Minibinder design against a bacterial lytic transglycosylase

Lytic transglycosylase target: MVRNETSLLNRSKYKFCFNNLWFSAILFITFFSAHYTWADIYRYVDENGTIHFTNVPTDSRYKLYIYSGHPHTKYSDSQYDHIIREVSAKYGVDTDLVRAVIKAESDFNPFVISRKGARGLMQLMPETARDMKVKNVFNPRENIEGGVKYLRRLLNMFNNNLPLTLAAYNAGENAVKEYNYKIPPYKETRDYIRKVLYYLREYKNRKALKERYR

Starting minibinder: ESIEEAIDRIIQLFRQLARLGRIPFKIHFERNDGKKTVYIEFDGKKFKFDYDSNIFETLLEYFEDFLKKKEEEE

Every structure and effect on binding reported here was computed, with outcomes judged by an interface score and none measured by experiment.

1. The binder mutant D8E/L13F/R22V/K26Q was inferior by the score to the starting sequence, which remained the working design. Loop residue R22 had rested against target W38. The others had made only glancing contacts: D8 with target Y65, L13 with target I113, and K26 with target F53, T54, T58 and Y62. The mutant could not be placed reliably on the target, and no substitution could be singled out.

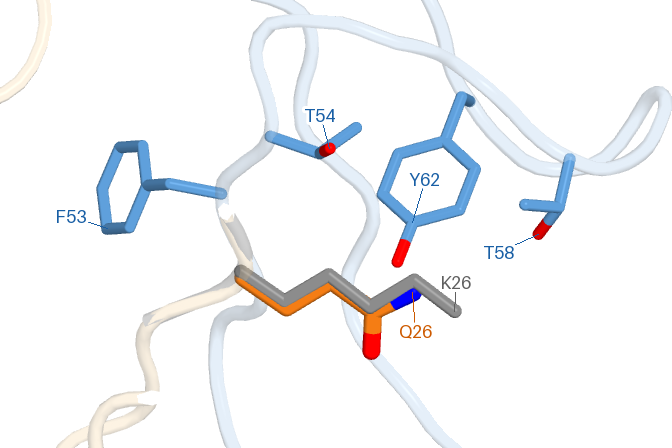
K26Q overlaid on the earlier pose, with the old side chain gray, the new one orange, and target F53, T54, T58 and Y62 blue. Only one of the repeated predictions is pictured each time, with dashes for its possible hydrogen bonds; the text goes by what most predictions agree on, which may be fewer bonds.

2. E71D scored about level with the working design and was not kept. In binder helix 2, E71 had formed a salt bridge with target R115. The shorter aspartate found no steady partner, and the hydrogen bond from the binder's L20 backbone to that arginine also disappeared. Both links therefore seemed dispensable.

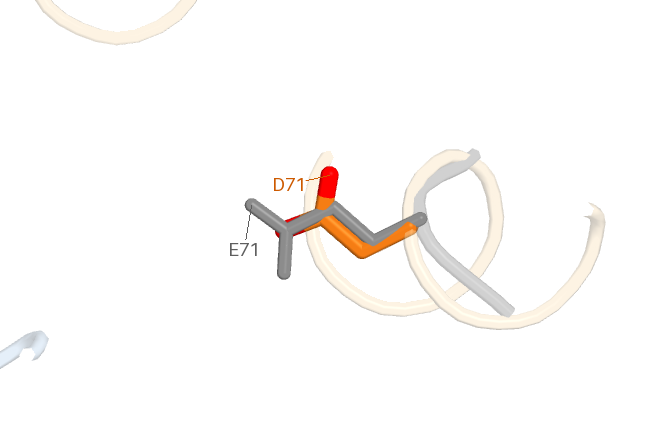
E71D, with the old binder overlaid on the new pose and no target residue near enough to draw.

3. R22I alone gave an inferior score. Replacing the arginine that lay against target W38 left no dependable pose. Arginine can lay its long chain and flat, charged tip along an indole ring, which the shorter, branched isoleucine probably could not imitate.

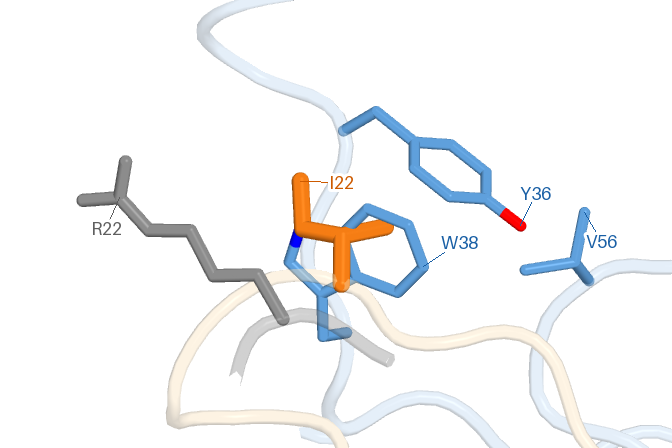
R22I overlaid on the earlier pose, beside target Y36, W38 and V56.

4. By the score, I11Y/L13E/F25V/F56Y was inferior. Binder I11 had packed against target I41 and F53, F25 against target I41 and N55, and F56 against target F138. The F25 backbone had also hydrogen-bonded to target T54 and N55. Enlarging one side chain and shrinking another around target I41 may have spoiled the hydrophobic fit, but the mutant's placement was too uncertain to tell.

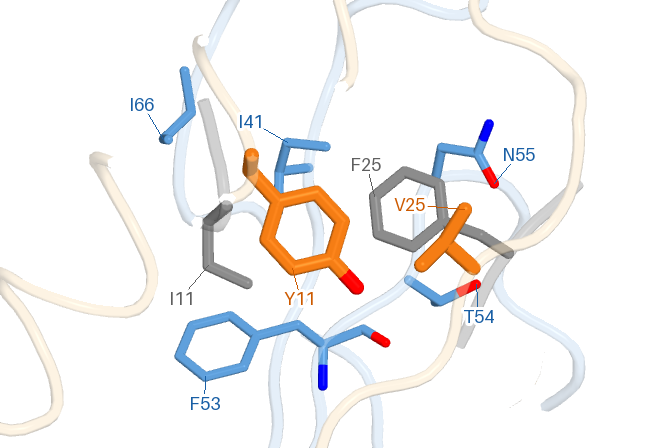
F25V and I11Y overlaid on the earlier pose, with target I41, F53, T54, N55 and I66.

5. L13S/I23V/I27F/E71Q was also inferior, with no trustworthy pose. Binder I23 and I27 had made backbone hydrogen bonds to target N55 and F53, respectively, which new side chains need not break. Serine reduced the nonpolar surface near target I113, and glutamine removed the charge facing target R115. Since mutant 2 had tolerated losing that salt bridge, the cause remained unclear.

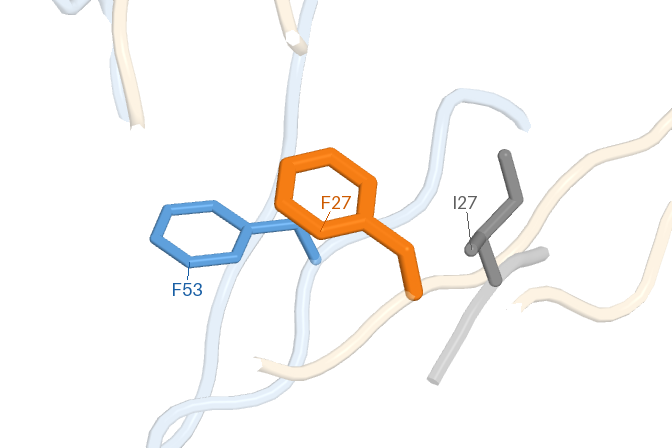
I27F next to target F53.

6. The single substitution F42L proved inferior by the score. F42, in binder strand 2, had no steady contact with the target, yet the mutant lacked a well-defined pose. The contacts did not explain this, although the ring may have supported the binder's own fold.

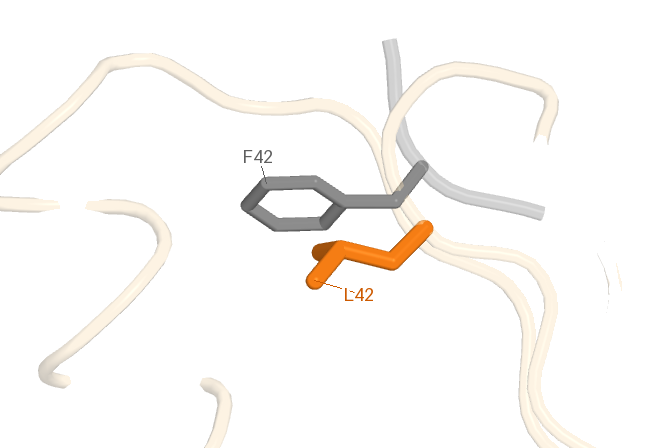
F42L, with no target residue close enough to show.

7. I11V/H28E/F56L/E64Y was comparable in score to the working design and was set aside. V11 preserved the packing against target I41 and F53, whereas E28 retained target H52 but lost target T50. L56 met target F111 instead of F138, and Y64 replaced a salt bridge to target R119 with packing against target G117 and R119. Binder F29 gained a backbone hydrogen bond with target I51, while both links to target R115 vanished. Gains and losses may have cancelled.

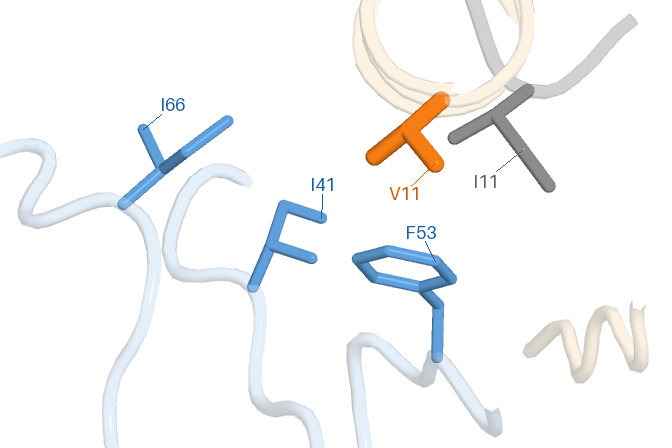
I11V among target I41, F53 and I66.

8. The score rated L13V/Q16L inferior. In binder helix 1, L13 had grazed target I113 and Q16 had lain against target F111. Leucine might be expected to suit an aromatic neighbor, but no reliable complex emerged. Valine's weak preference for helices or the loss of the glutamine amide could have contributed.

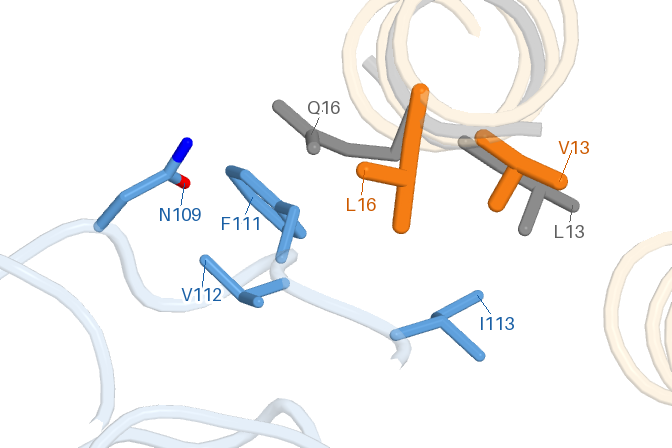
Q16L and L13V overlaid on the earlier pose, near target N109, F111, V112 and I113.

9. R9Q/L13V/E64I/E71N left the score essentially unchanged and was not carried forward. Q9 only brushed target F111, where R9 had packed, and binder positions 64 and 71 lost their salt bridges. In exchange, V13 reached target F138, I64 met target I113, and binder E61 took over the pairing with target R119. L13V was thus tolerable in this setting, which cast some suspicion on Q16L in mutant 8.

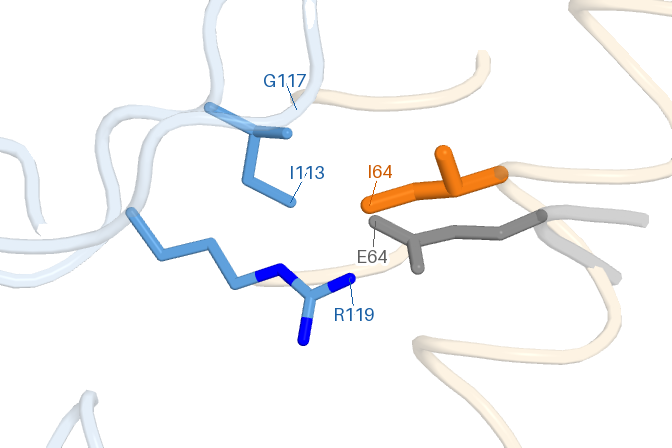
E64I with target I113, G117 and R119.

10. R15I was inferior by the score and could not be positioned with confidence. From binder helix 1, R15 had packed against target A39, I41 and I66 and hydrogen-bonded to the backbone of target A39. Isoleucine offered nonpolar surface but neither the reach nor the hydrogen-bond donors, suggesting that hydrophobicity alone was insufficient here.

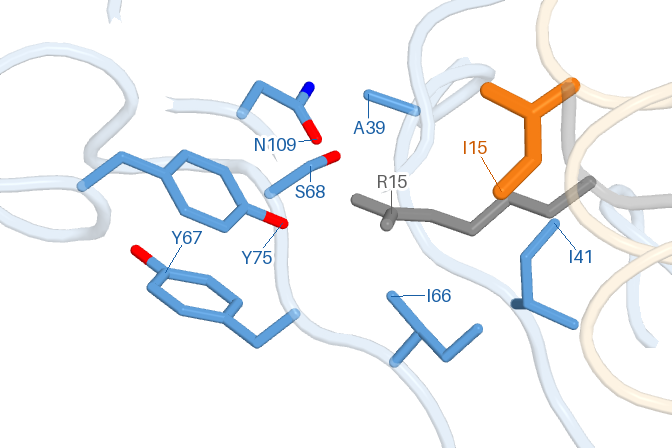
R15I and nearby target residues, including A39, I41 and I66.

11. An inferior score also followed I11T/Q16E/R19A/I23V, whose pose was unresolved. Threonine introduced a hydroxyl where I11 had met target I41 and F53, and glutamate put a charge where Q16 had met target F111. Alanine removed a side chain that had skimmed target W38 and A39. Added polarity against nonpolar surfaces was a plausible cause, though no substitution was isolated.

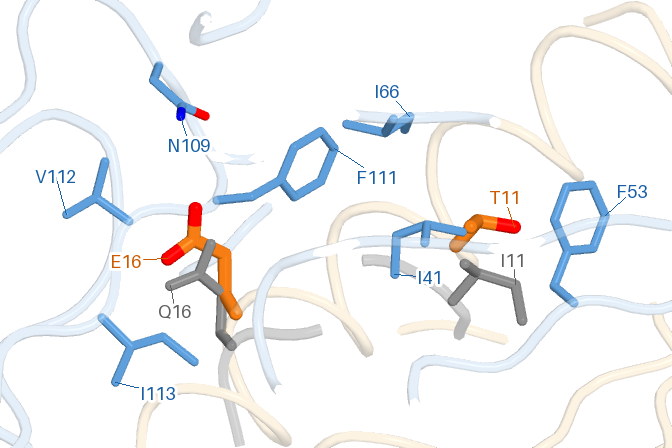
Q16E and I11T with target residues including I41, F53 and F111.

12. Q12D/L13M/L60S/E64N was superior by the score and became the working design. In binder helix 1, D12 hydrogen-bonded to target N109, while M13 packed against target F111, previously the partner of binder Q12. In helix 2, S60 kept the contact with target F138 and added a hydrogen bond to target N136. N64 gave up the salt bridge to target R119, lay against target N136 and bonded to the backbone of target K135 and V137. Short polar side chains appeared to suit this target loop, although the credit belonged to the set. Elsewhere, binder R9 moved to target Y75, binder F63 and L67 met target F138 and R119, respectively, and the links to target R115 were lost.

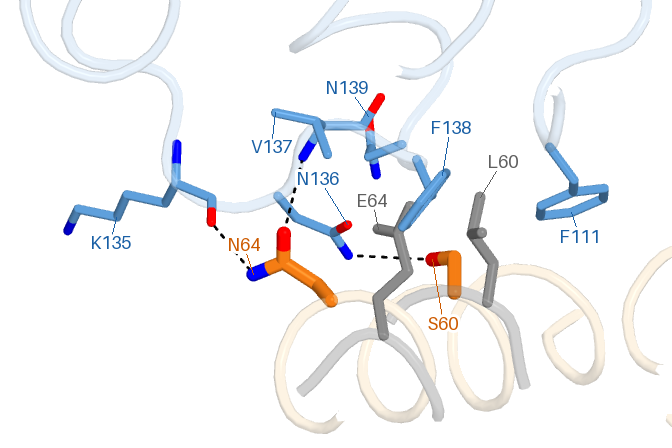
E64N and L60S, with the old binder overlaid on the new pose, near target K135, N136, V137 and F138.

13. Against the new working design, R9E/Q16F/I27F/E71R scored as inferior. F16 turned faint contacts into packing against target Y75, N109 and F111, and F27 added packing against target F53 while keeping its backbone bond. However, E9 lost target Y75, and the charge reversal at binder position 71 removed a salt bridge now made with target R119. The binder shifted, separating its D8, L20 and F29 from target Y65, I113 and F53, respectively. The new aromatic contacts apparently did not repay these losses.

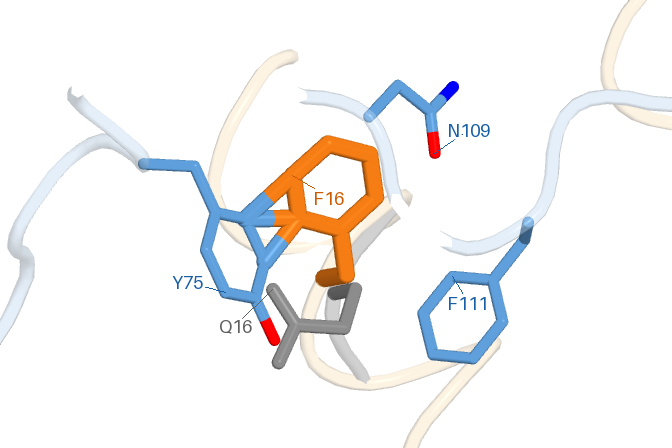
Q16F, with the old binder overlaid on the new pose, beside target Y75, N109 and F111.

14. L20Y was far superior by the score and was carried forward. Leucine, in binder helix 1, had packed against target I113, and tyrosine kept that contact while extending to target G117. Glycine leaves its backbone accessible, probably offering a good resting place for a flat ring. Binder Q16 also gained packing against target F111 and V112, and binder L17 against target I113, suggesting that this one substitution seated the neighboring helical turn more closely.

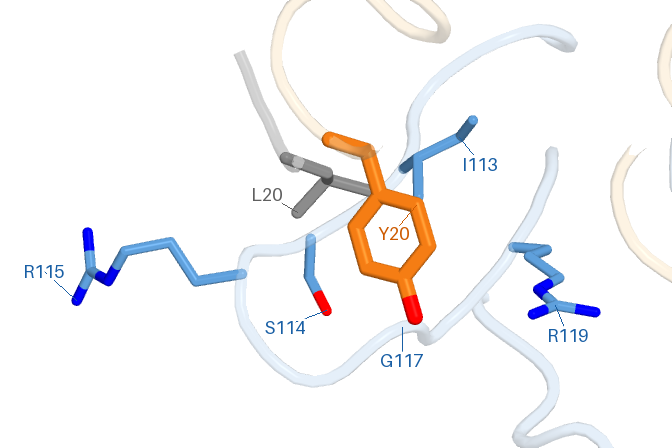
L20Y with target I113, S114, R115, G117 and R119.

15. The score placed R9Y/R22E as far inferior. Y9 retained target Y75, added target F111 and hydrogen-bonded to target Q79, but E22 lost target W38 and only grazed target N55. The pose moved, costing binder R15, L17 and R19 their packing against target A39, I113 and W38, respectively. Given mutant 3, removal of R22 was the likelier cause, since a carboxylate is a poor partner for the electron-rich face of tryptophan.

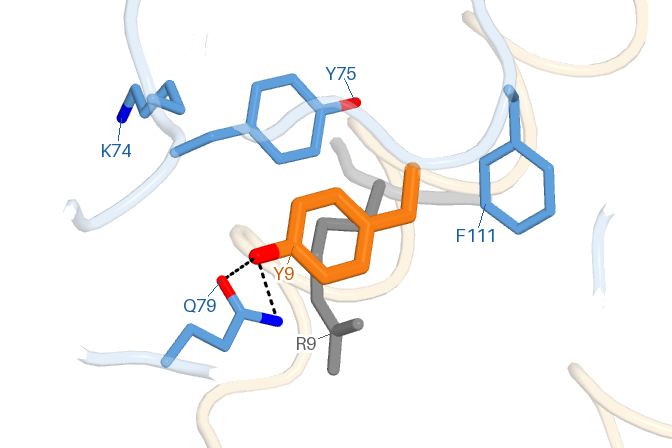
R9Y near target K74, Y75, Q79 and F111.

16. R15L/Y20S/F29M/N64L was likewise far inferior. L15 scarcely reached target A39, S20 lost target I113 and G117, and M29 no longer packed against target F53. L64, whose side chain could not hydrogen-bond to target K135 and V137, lay against target I113 and G117 in a shifted pose. New salt bridges from binder E4 and D12 to target R43 and K74, respectively, did not compensate. Mutants 10 and 14 suggested that binder positions 15 and 20 accounted for part of the decline.

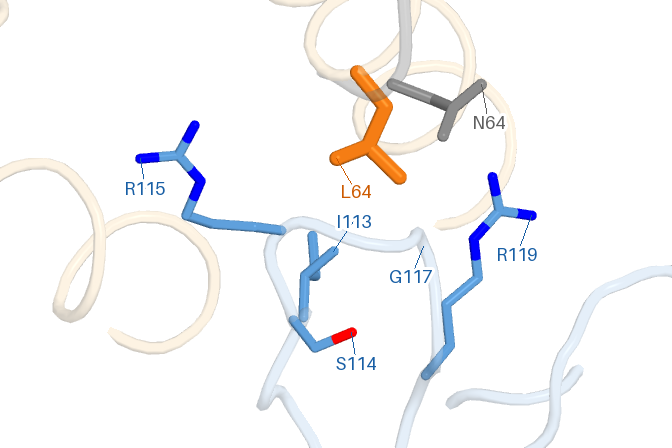
N64L, with the old binder overlaid on the new pose, near target I113, G117 and R119.

17. I11V/H28L was superior by the score and was adopted. Both positions kept their partners: target I41 and F53 for V11, and target T50 and H52 for L28. Binder R9 gained target T73 and binder F25 gained target T54, while binder Q16 lost target F111. A subtly better fit along the target strand was possible, but the contacts did not reveal which substitution helped.

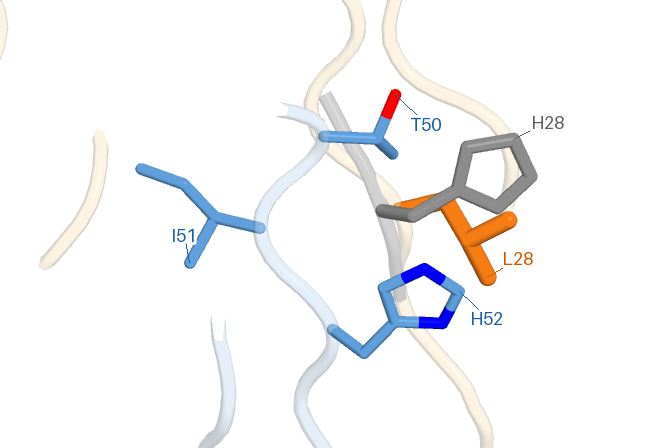
H28L beside target T50, I51 and H52.

Mutant 17 was the best design overall, carrying I11V/Q12D/L13M/L20Y/H28L/L60S/E64N. It was far superior to the start by the score, and its interface was predicted with confidence.

Final minibinder: ESIEEAIDRIVDMFRQLARYGRIPFKILFERNDGKKTVYIEFDGKKFKFDYDSNIFETLSEYFNDFLKKKEEEE

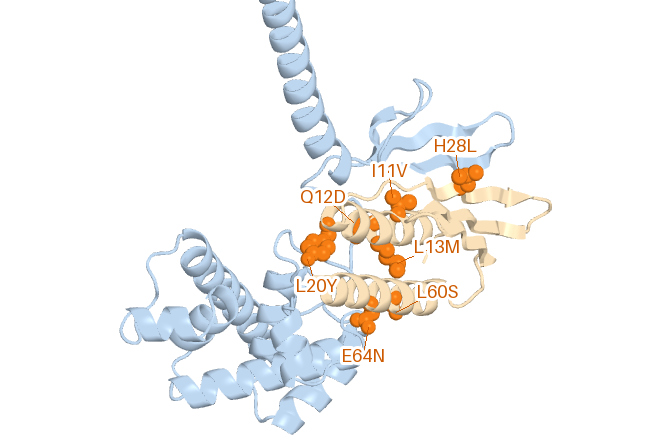
The whole final complex, with the target pale blue, the binder pale orange, and side chains that differ from the start as orange spheres.

The predictions favored a binder that engaged both a target strand and the nearby loops. Binder I27 and F29 paired through their backbones with target F53 and I51, and binder I23 and F25 continued the backbone bonding to target T54 and N55. Nonpolar side chains at binder positions 7, 11, 25, 28 and 29 covered this region. Arginine was preferred at binder position 15, against target A39 and I41, and at 22, against target W38.

On the target loops, the clearest predicted gain came from tyrosine at binder position 20, spanning target I113 and G117. Favored as a group were aspartate at 12 for target N109, methionine at 13 for target F111, and small polar residues at 60 and 64 along target K135 to F138. The N64 hydrogen bonds persisted in the final model, whereas S60 retained only its packing.

The predictions argued against swapping binder R15 or R22 for a branched hydrophobic residue, and against trimming F42 despite its lack of steady target contact. Less directly, they disfavored a small residue at binder position 20, an acid at 22, and a bulky or polar residue at 11. The salt bridge to target R115 appeared expendable, and added aromatic contacts did not pay off in mutants that shifted and lost their established packing against target W38 or I113.